# Tuning a minibinder against a Corynebacterium septum formation initiator family protein

The surface this binder covers is mostly loops, with a few strand residues and a little helix. It belongs to a septum formation initiator family protein from Corynebacterium.

Target sequence: MHTPPTDEQLAIVAEQLGRTPRGVLAIAYTTPDNQPAVVKTAPKLGDGTPFPTLYYLTDPRLTAEASRLEVAQVMKWMEARLNADSDEGEDLRADYLAAHEHFLAERNAIEDLGTDFSGGGMPERVKCLHVLIAYALAEGPDRVRFGTEAVALAAEHGDLRGTAIPADWPTLDDLGITLAEAGEGLA

Starting binder, 73 residues: NELSEEELEELYIKDLRKIKKLVEAGNKEEGLKLLHNSPYIKEYIYYYYGNSQRKLMALQDFLVEIGLIDDNQ

Structure prediction before any mutation:
Amino acid sequence: MHTPPTDEQLAIVAEQLGRTPRGVLAIAYTTPDNQPAVVKTAPKLGDGTPFPTLYYLTDPRLTAEASRLEVAQVMKWMEARLNADSDEGEDLRADYLAAHEHFLAERNAIEDLGTDFSGGGMPERVKCLHVLIAYALAEGPDRVRFGTEAVALAAEHGDLRGTAIPADWPTLDDLGITLAEAGEGLA
Amino acid sequence: NELSEEELEELYIKDLRKIKKLVEAGNKEEGLKLLHNSPYIKEYIYYYYGNSQRKLMALQDFLVEIGLIDDNQ
């Protein structure tokens, strides 16, 4: 459930980001240990500045793990699977396209930016795990498979289950993936 | 596509400087039009959106600094 931010939550987000947050419409995800961690943002700020992110990852534990997964080449591994000539590749492409279309629909319901570009590289690239993690945490584990996988990798690699990440999030075993295959040095 | 990442960034910065000059001259409405309609600002924001949350925040800080948008939005 996405709720309007309280002044206390905005103060926490400002500390997490090191600046005053702009255009926060809602807290889209609060961690099990009661930290705001994903904010929903207005597609335009003030008099027309585009802010196309929709969901923005703010919890430093999660942003640090997202960065570590990116350095470990997880996005390259995900793109290889996305492009594979296989049943898995077909399923991933269908999932990623649906996630892309849903993202555009949600953002356009707030305000139309006049672009088909969503975020995180959707639907054909994997360009930012921060965006995909934020999206999955905001909307749940069935929304964007690569986001769900990234959250599960962060939970295991970063030991974040039950603190920054929901205790009931799918495990790596549930998803049929391992740290060893996903990225360099993660296991 | 014809523009390198470096060429796109240069054109993006050039359009931001134009916006700054428009605001300094009292032409805030024309500054907003250029912000909205610049193909280079649009492509740079959307192309780099997923690579760095920090770059998007830096653009917002610049637009507040020059007076094009309000900090309290």
């Amino acid at each position: 459930m996405h709720t309007p931010p309280t002044d206390e939550q905005l103060a926490i987000v400002a500390e997490q980001l090191g600046r005053t947050p702009r255009g926060v419409l809602a807290i889209a995800y609060t961690t099990p240990d009661n930290q705001p961690a994903v904010v929903k943002t207005a597609p335009k700020l003030g008099d027309g500045t585009p802010f196309p992110t929709l969901y923005y990852l703010t919890d430093p534990r999660l942003t640090a793990e997202a960065s570590r997964l990116e350095v470990a080449q997880v996005m390259k591994w995900m793109e290889a699977r996305l492009n594979a000539d296989s049943d898995e590749g077909e399923d991933l492409r269908a999932d990623y396209l649906a996630a892309h279309e849903h993202f555009l629909a949600e953002r356009n319901a707030i305000e139309d930016l006049g672009t088909d570009f969503s975020g995180g590289g959707m639907p054909e690239r994997v360009k930012c795990l921060h965006v995909l993690i934020a999206y999955a945490l905001a909307e749940g584990p069935d929304r964007v498979r690569f986001g769900t996988e990234a959250v599960a990798l962060a939970a295991e690699h970063g030991d974040l289950r039950g603190t920054a990440i929901p205790a009931d999030w799918p495990t790596l075993d549930d998803l049929g993936i391992t740290l060893a295959e996903a990225g360099e040095g993660l296991a | 596509n014809e523009l390198s990442e470096e060429e796109l960034e240069e054109l993006y910065i050039k359009d931001l400087r134009k916006i700054k000059k428009l605001v300094e001259a009292g032409n805030k409405e024309e500054g907003l039009k250029l912000l909205h309609n610049s193909p280079y600002i649009k492509e740079y924001i959307y192309y780099y959106y997923g690579n760095s949350q920090r770059k998007l925040m830096a653009l917002q800080d610049f637009l507040v600094e020059i007076g094009l948008i309000d900090d309290n939005q």

All structures and effects on binding described here are computed predictions, not laboratory measurements. Each mutant is made from the running best, initially the starting binder. Target residues are always marked "target"; all others are the binder's.

## 1. G50D, N51T, L59M

G50 and N51 lie in helix 3 and L59 in helix 4, with no contacts to assign because the starting binder cannot be placed reliably. What are G50D, N51T and L59M expected to do to the strength of the complex?

Prediction: Nothing notable. D50 and T51 only graze target K127 and C128, and M59 grazes target T49, probably too lightly to anchor the binder. The changes are dropped.

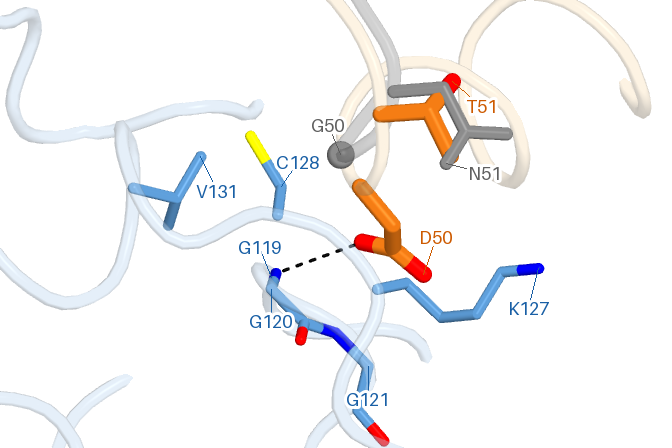
G50D and N51T, old side chains gray and new ones orange, with target residues including G120, K127 and C128 in blue. Only one of the repeated predictions is pictured each time, with dashes for its possible hydrogen bonds; a bond that most other predictions lack is treated as absent in the text.

## 2. I45R, M57I, D61E

I45 in helix 3 and M57 and D61 in helix 4 likewise have no dependable contacts. Good or bad for predicted binding: I45R, M57I and D61E?

Prediction: Bad. The binder's placement remains uncertain, so contacts cannot explain the drop. The starting binder stays the running best.

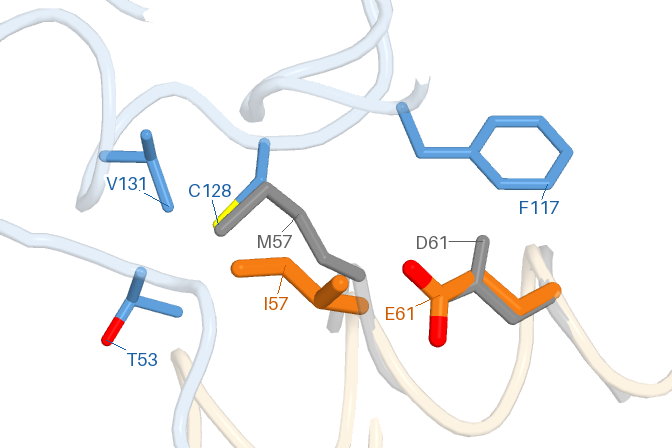
M57I and D61E, with the old binder laid onto the new pose, and target T53, F117, C128 and V131.

## 3. G50D, A58D, Q60A

Suppose you could order a mutant with G50D in helix 3 and A58D and Q60A in helix 4, all positions without established contacts. Is it expected to bind better or worse than the running best?

Prediction: Better, and it becomes the running best. D50 hydrogen-bonds to the backbone of target G120 and G121, D58 forms a salt bridge with target R19, and A60 rests against target L45. Carboxylates suit both exposed backbone amides and arginine, but no single change can be credited, and mutant 1 also carries G50D without a gain.

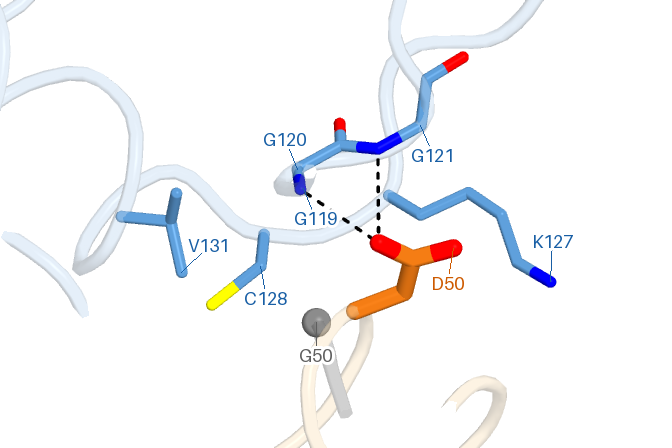
G50D with target G119, G120, G121 and K127.

## 4. M57W

M57 in helix 4 lies against target R19, F51 and Y56, and its backbone hydrogen-bonds to that arginine. Does M57W make a better or a worse binder in the model?

Prediction: A better binder, and the change is kept. W57 retains those contacts and adds target P21, R22 and T41, suggesting that its broad ring fills the site more fully. Elsewhere, Y49 gains a hydrogen bond to the backbone of target S118, while Q53 trades one to target L57 for contact with target V131.

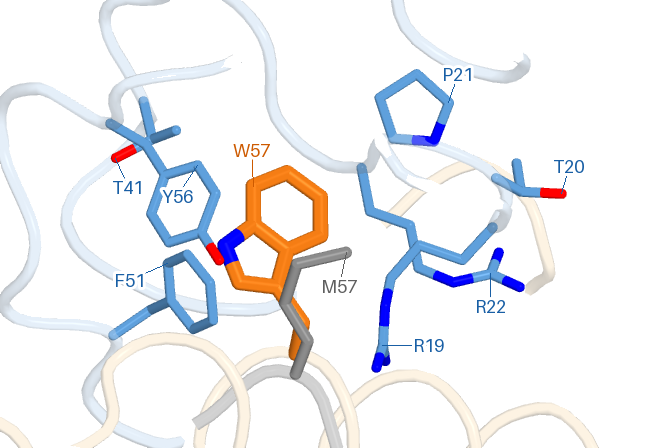
M57W with target R19, P21, R22, T41, F51 and Y56.

## 5. W57E

W57 now touches target R19, P21, R22, T41, F51 and Y56. What does W57E do to the modelled strength of the complex?

Prediction: Weakens it, so W57 stays. E57 forms a salt bridge with target R19 and still meets target Y56, but loses the rest. A charge pair apparently cannot replace the ring's broad packing.

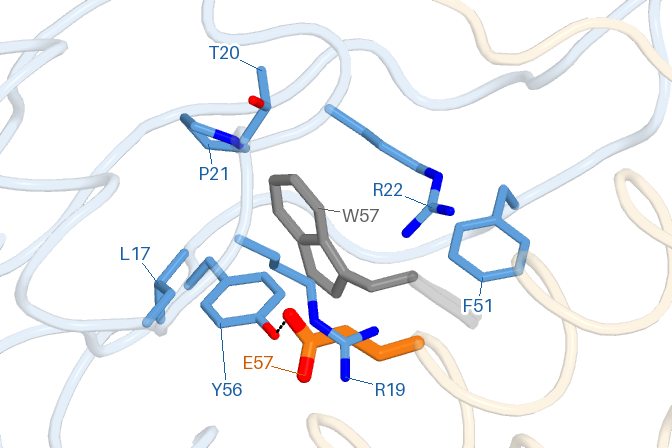
W57E with target R19, P21, R22, F51 and Y56.

## 6. R54K

R54 in helix 4 only brushes target R19 and Y56. Good or bad for computed binding: R54K?

Prediction: Bad, so R54 stays. K54 puts its positive charge near target R19, and repulsion may unsettle the interface. H36, I45 and Y49 each lose a contact as well.

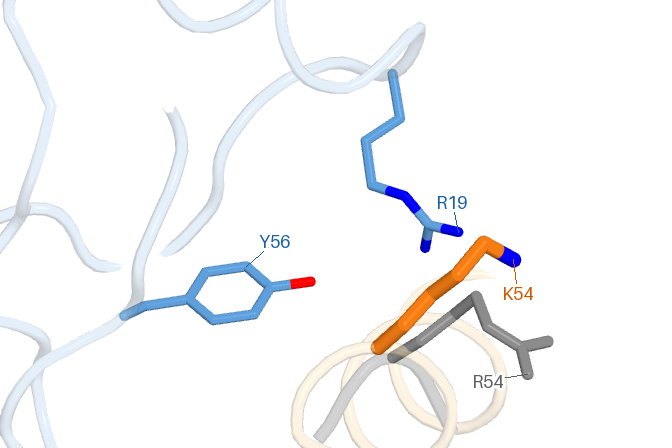
R54K with target R19 and Y56.

## 7. Y49A

Y49 in helix 3 lies against target P52, F117 and G119 and hydrogen-bonds to the backbone of target S118. If you order Y49A, should you expect better or worse binding than from the running best?

Prediction: Better, and the change is carried forward. A49 keeps only the contacts with target P52 and F117. Lost contacts do not explain a gain, though a small side chain may let the helix sit more comfortably.

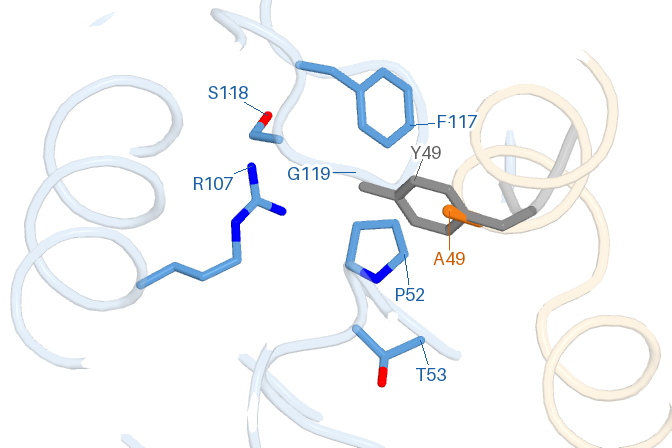
Y49A with target P52, F117, S118 and G119.

## 8. W57I

In the running best, W57 meets target R19, P21, R22, F51 and Y56. Is the binder predicted to be better or worse with W57I?

Prediction: Worse, and the change is dropped. I57 loses target P21 and R22 and the backbone hydrogen bond to target R19, while V64 and I69 also lose contacts. Hydrophobicity alone seems insufficient without tryptophan's reach.

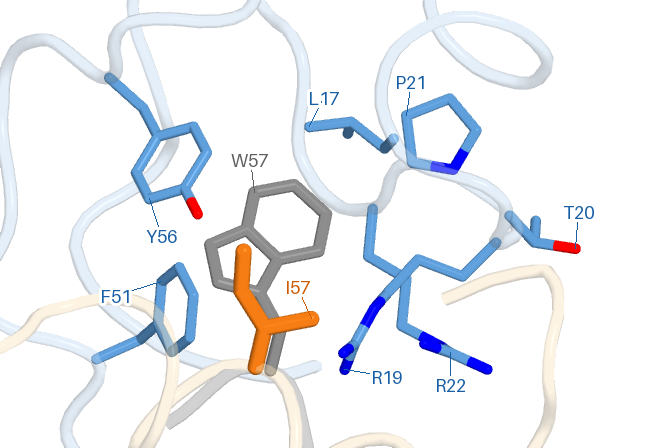
W57I with target R19, P21, R22, F51 and Y56.

## 9. Y46E, D50G, W57Q

Y46 in helix 3 touches target P50, P52, T115 and F117. D50 bonds to the target's glycine-rich loop, and W57 fills the site beside target F51. What do Y46E, D50G and W57Q do to the predicted strength of the complex?

Prediction: Weaken it greatly, so the running best stands. E46 keeps only target F117, G50 loses the hydrogen bonds to target G120 and G121, and Q57 misses target P21 and R22. Loosening several patches together is a plausible cause, but no one change is isolated.

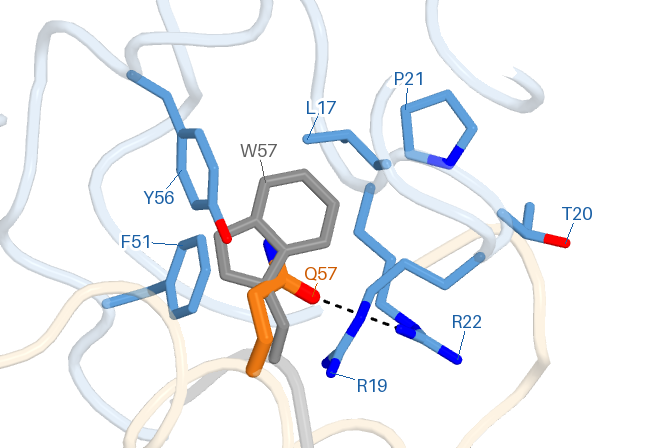
W57Q with target R19, P21, R22, F51 and Y56.

## 10. D61P

D61 in helix 4 forms salt bridges with target R19 and R22. Good or bad for modelled binding: D61P?

Prediction: Very bad, so D61 stays. P61 hardly reaches either arginine, and W57 loses its hydrogen bond to target R19 and its contact with target R22. Proline removes the charge and may also distort the helix.

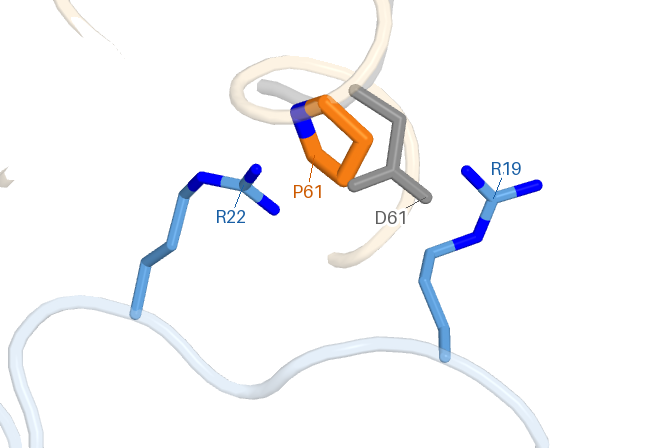
D61P with target R19 and R22.

## 11. D71Q

D71, in the loop near the binder's end, forms a salt bridge with target R22. Before ordering D71Q, would you expect better or worse binding than from the running best?

Prediction: Neither; it is about the same, and D71 stays. Q71 touches and hydrogen-bonds to target T20, and its backbone bonds to target R22, perhaps offsetting the lost salt bridge.

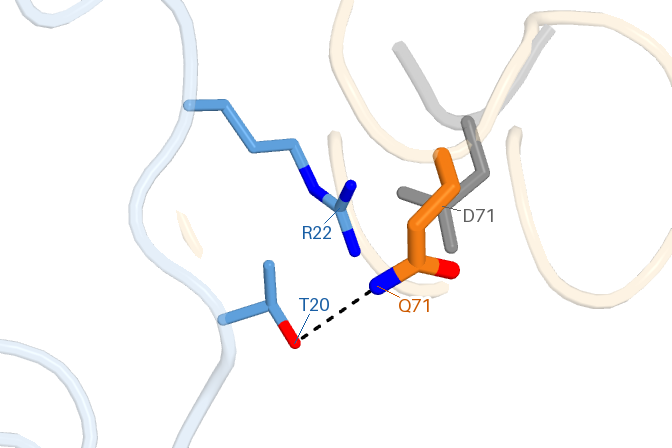
D71Q with target T20 and R22.

## 12. A49M

A49 in helix 3 sits against target P52 and F117. Does A49M give a better or a worse binder in the model?

Prediction: A worse binder, so A49 stays. M49 finds no lasting contact with the target. Together with mutant 7, this suggests that larger side chains fit poorly here.

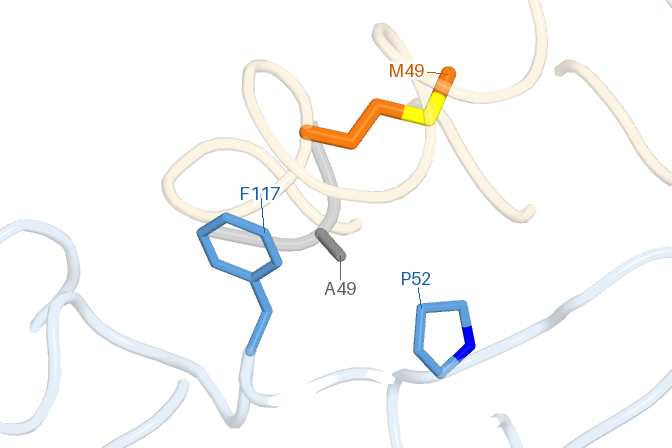
A49M with target P52 and F117.

## 13. H36Y

H36 in helix 2 hydrogen-bonds to both the backbone and side chain of target D47. What does H36Y do to the computed strength of the complex?

Prediction: Weakens it sharply, and the change is dropped. Y36 makes the same bonds, but L32 loses target D47, and A60 and I69 lose target L45. The longer side chain may hold this target loop away from the binder.

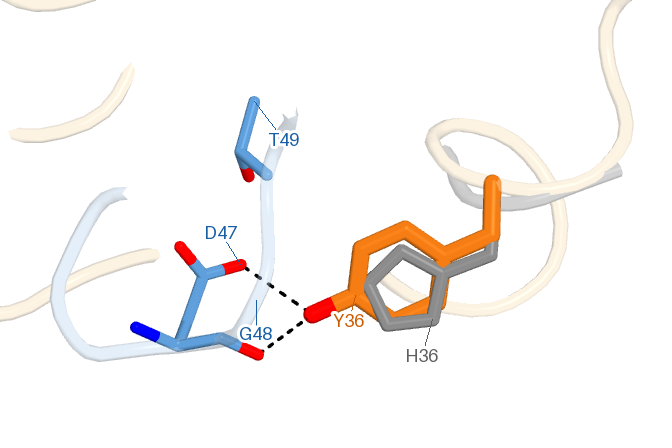
H36Y with target D47, G48 and T49.

## 14. D58W

D58 in helix 4 pairs with the charge of target R19. Good or bad for predicted binding: D58W?

Prediction: Bad, so D58 stays. W58 only skims the arginine, apparently offering little in return for the salt bridge.

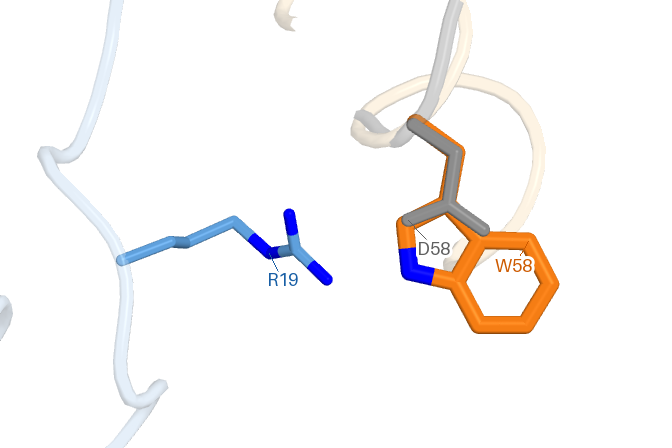
D58W with target R19.

## 15. R54W

R54 remains in glancing contact with target R19 and Y56. If you order R54W, is it expected to bind better or worse than the running best?

Prediction: Neither, and R54 stays. W54 touches the same residues just as lightly. This peripheral position seems to tolerate bulk, so lysine's penalty may reflect where its charge sits.

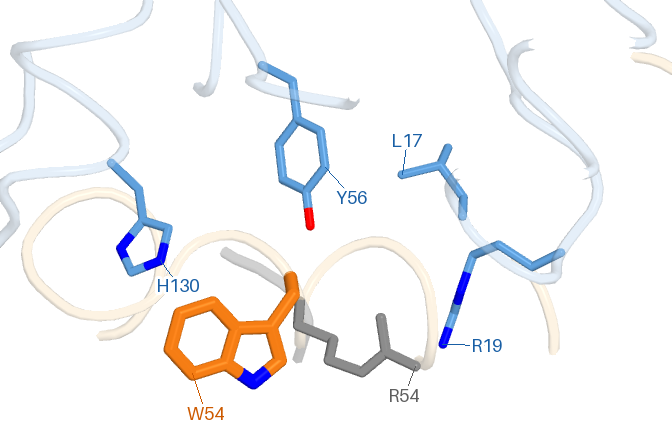
R54W with target L17, R19, Y56 and H130.

## 16. Y46E

Y46 in helix 3 still lies across target P50, P52, T115 and F117. Is Y46E alone predicted to make a better or a worse binder?

Prediction: A better binder, and the change is kept. E46 touches only target F117, and A49 loses target P52. However, I45 gains target F117, A49 forms a backbone-to-backbone hydrogen bond with target G120, and D50 bonds to target S118. Removing the ring may let helix 3 settle against the glycine-rich loop. Mutant 9's drop therefore probably comes from D50G, W57Q or both.

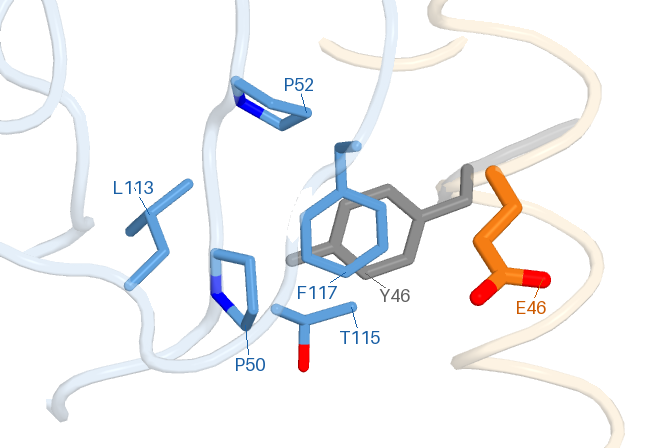
Y46E with target P50, P52, T115 and F117.

## What this target wants from a binder

The overall best is mutant 16, which carries Y46E, Y49A, G50D, M57W, A58D and Q60A. It is predicted to bind far better than the starting binder, with a confidently modelled interface.

Final sequence: NELSEEELEELYIKDLRKIKKLVEAGNKEEGLKLLHNSPYIKEYIEYYADNSQRKLWDLADFLVEIGLIDDNQ

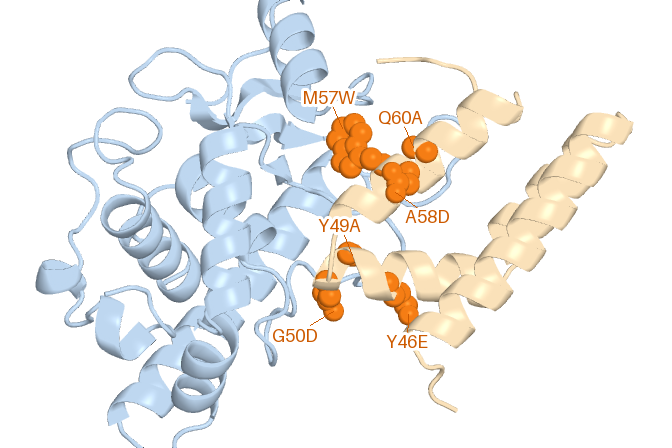
The final complex, with the target pale blue, the binder pale orange and side chains that differ from the start as orange spheres.

On helix 4, the predictions favor tryptophan at 57, spanning target P21, F51 and Y56, over methionine, isoleucine or glutamate. They also favor acidic side chains beside it, with D58 facing target R19 and D61 facing target R19 and R22.

On helix 3, they favor a close fit to the target's glycine-rich loop: aspartate at 50 for hydrogen bonds, a small alanine at 49, and glutamate over tyrosine at 46. On helix 2, they favor histidine at 36, which bonds to target D47 while A60 and I69 stay against target L45.

They argue against bulk at 49, tyrosine at 36, lysine at 54, tryptophan at 58 and proline at 61, while tolerating tryptophan at 54 and glutamine at 71.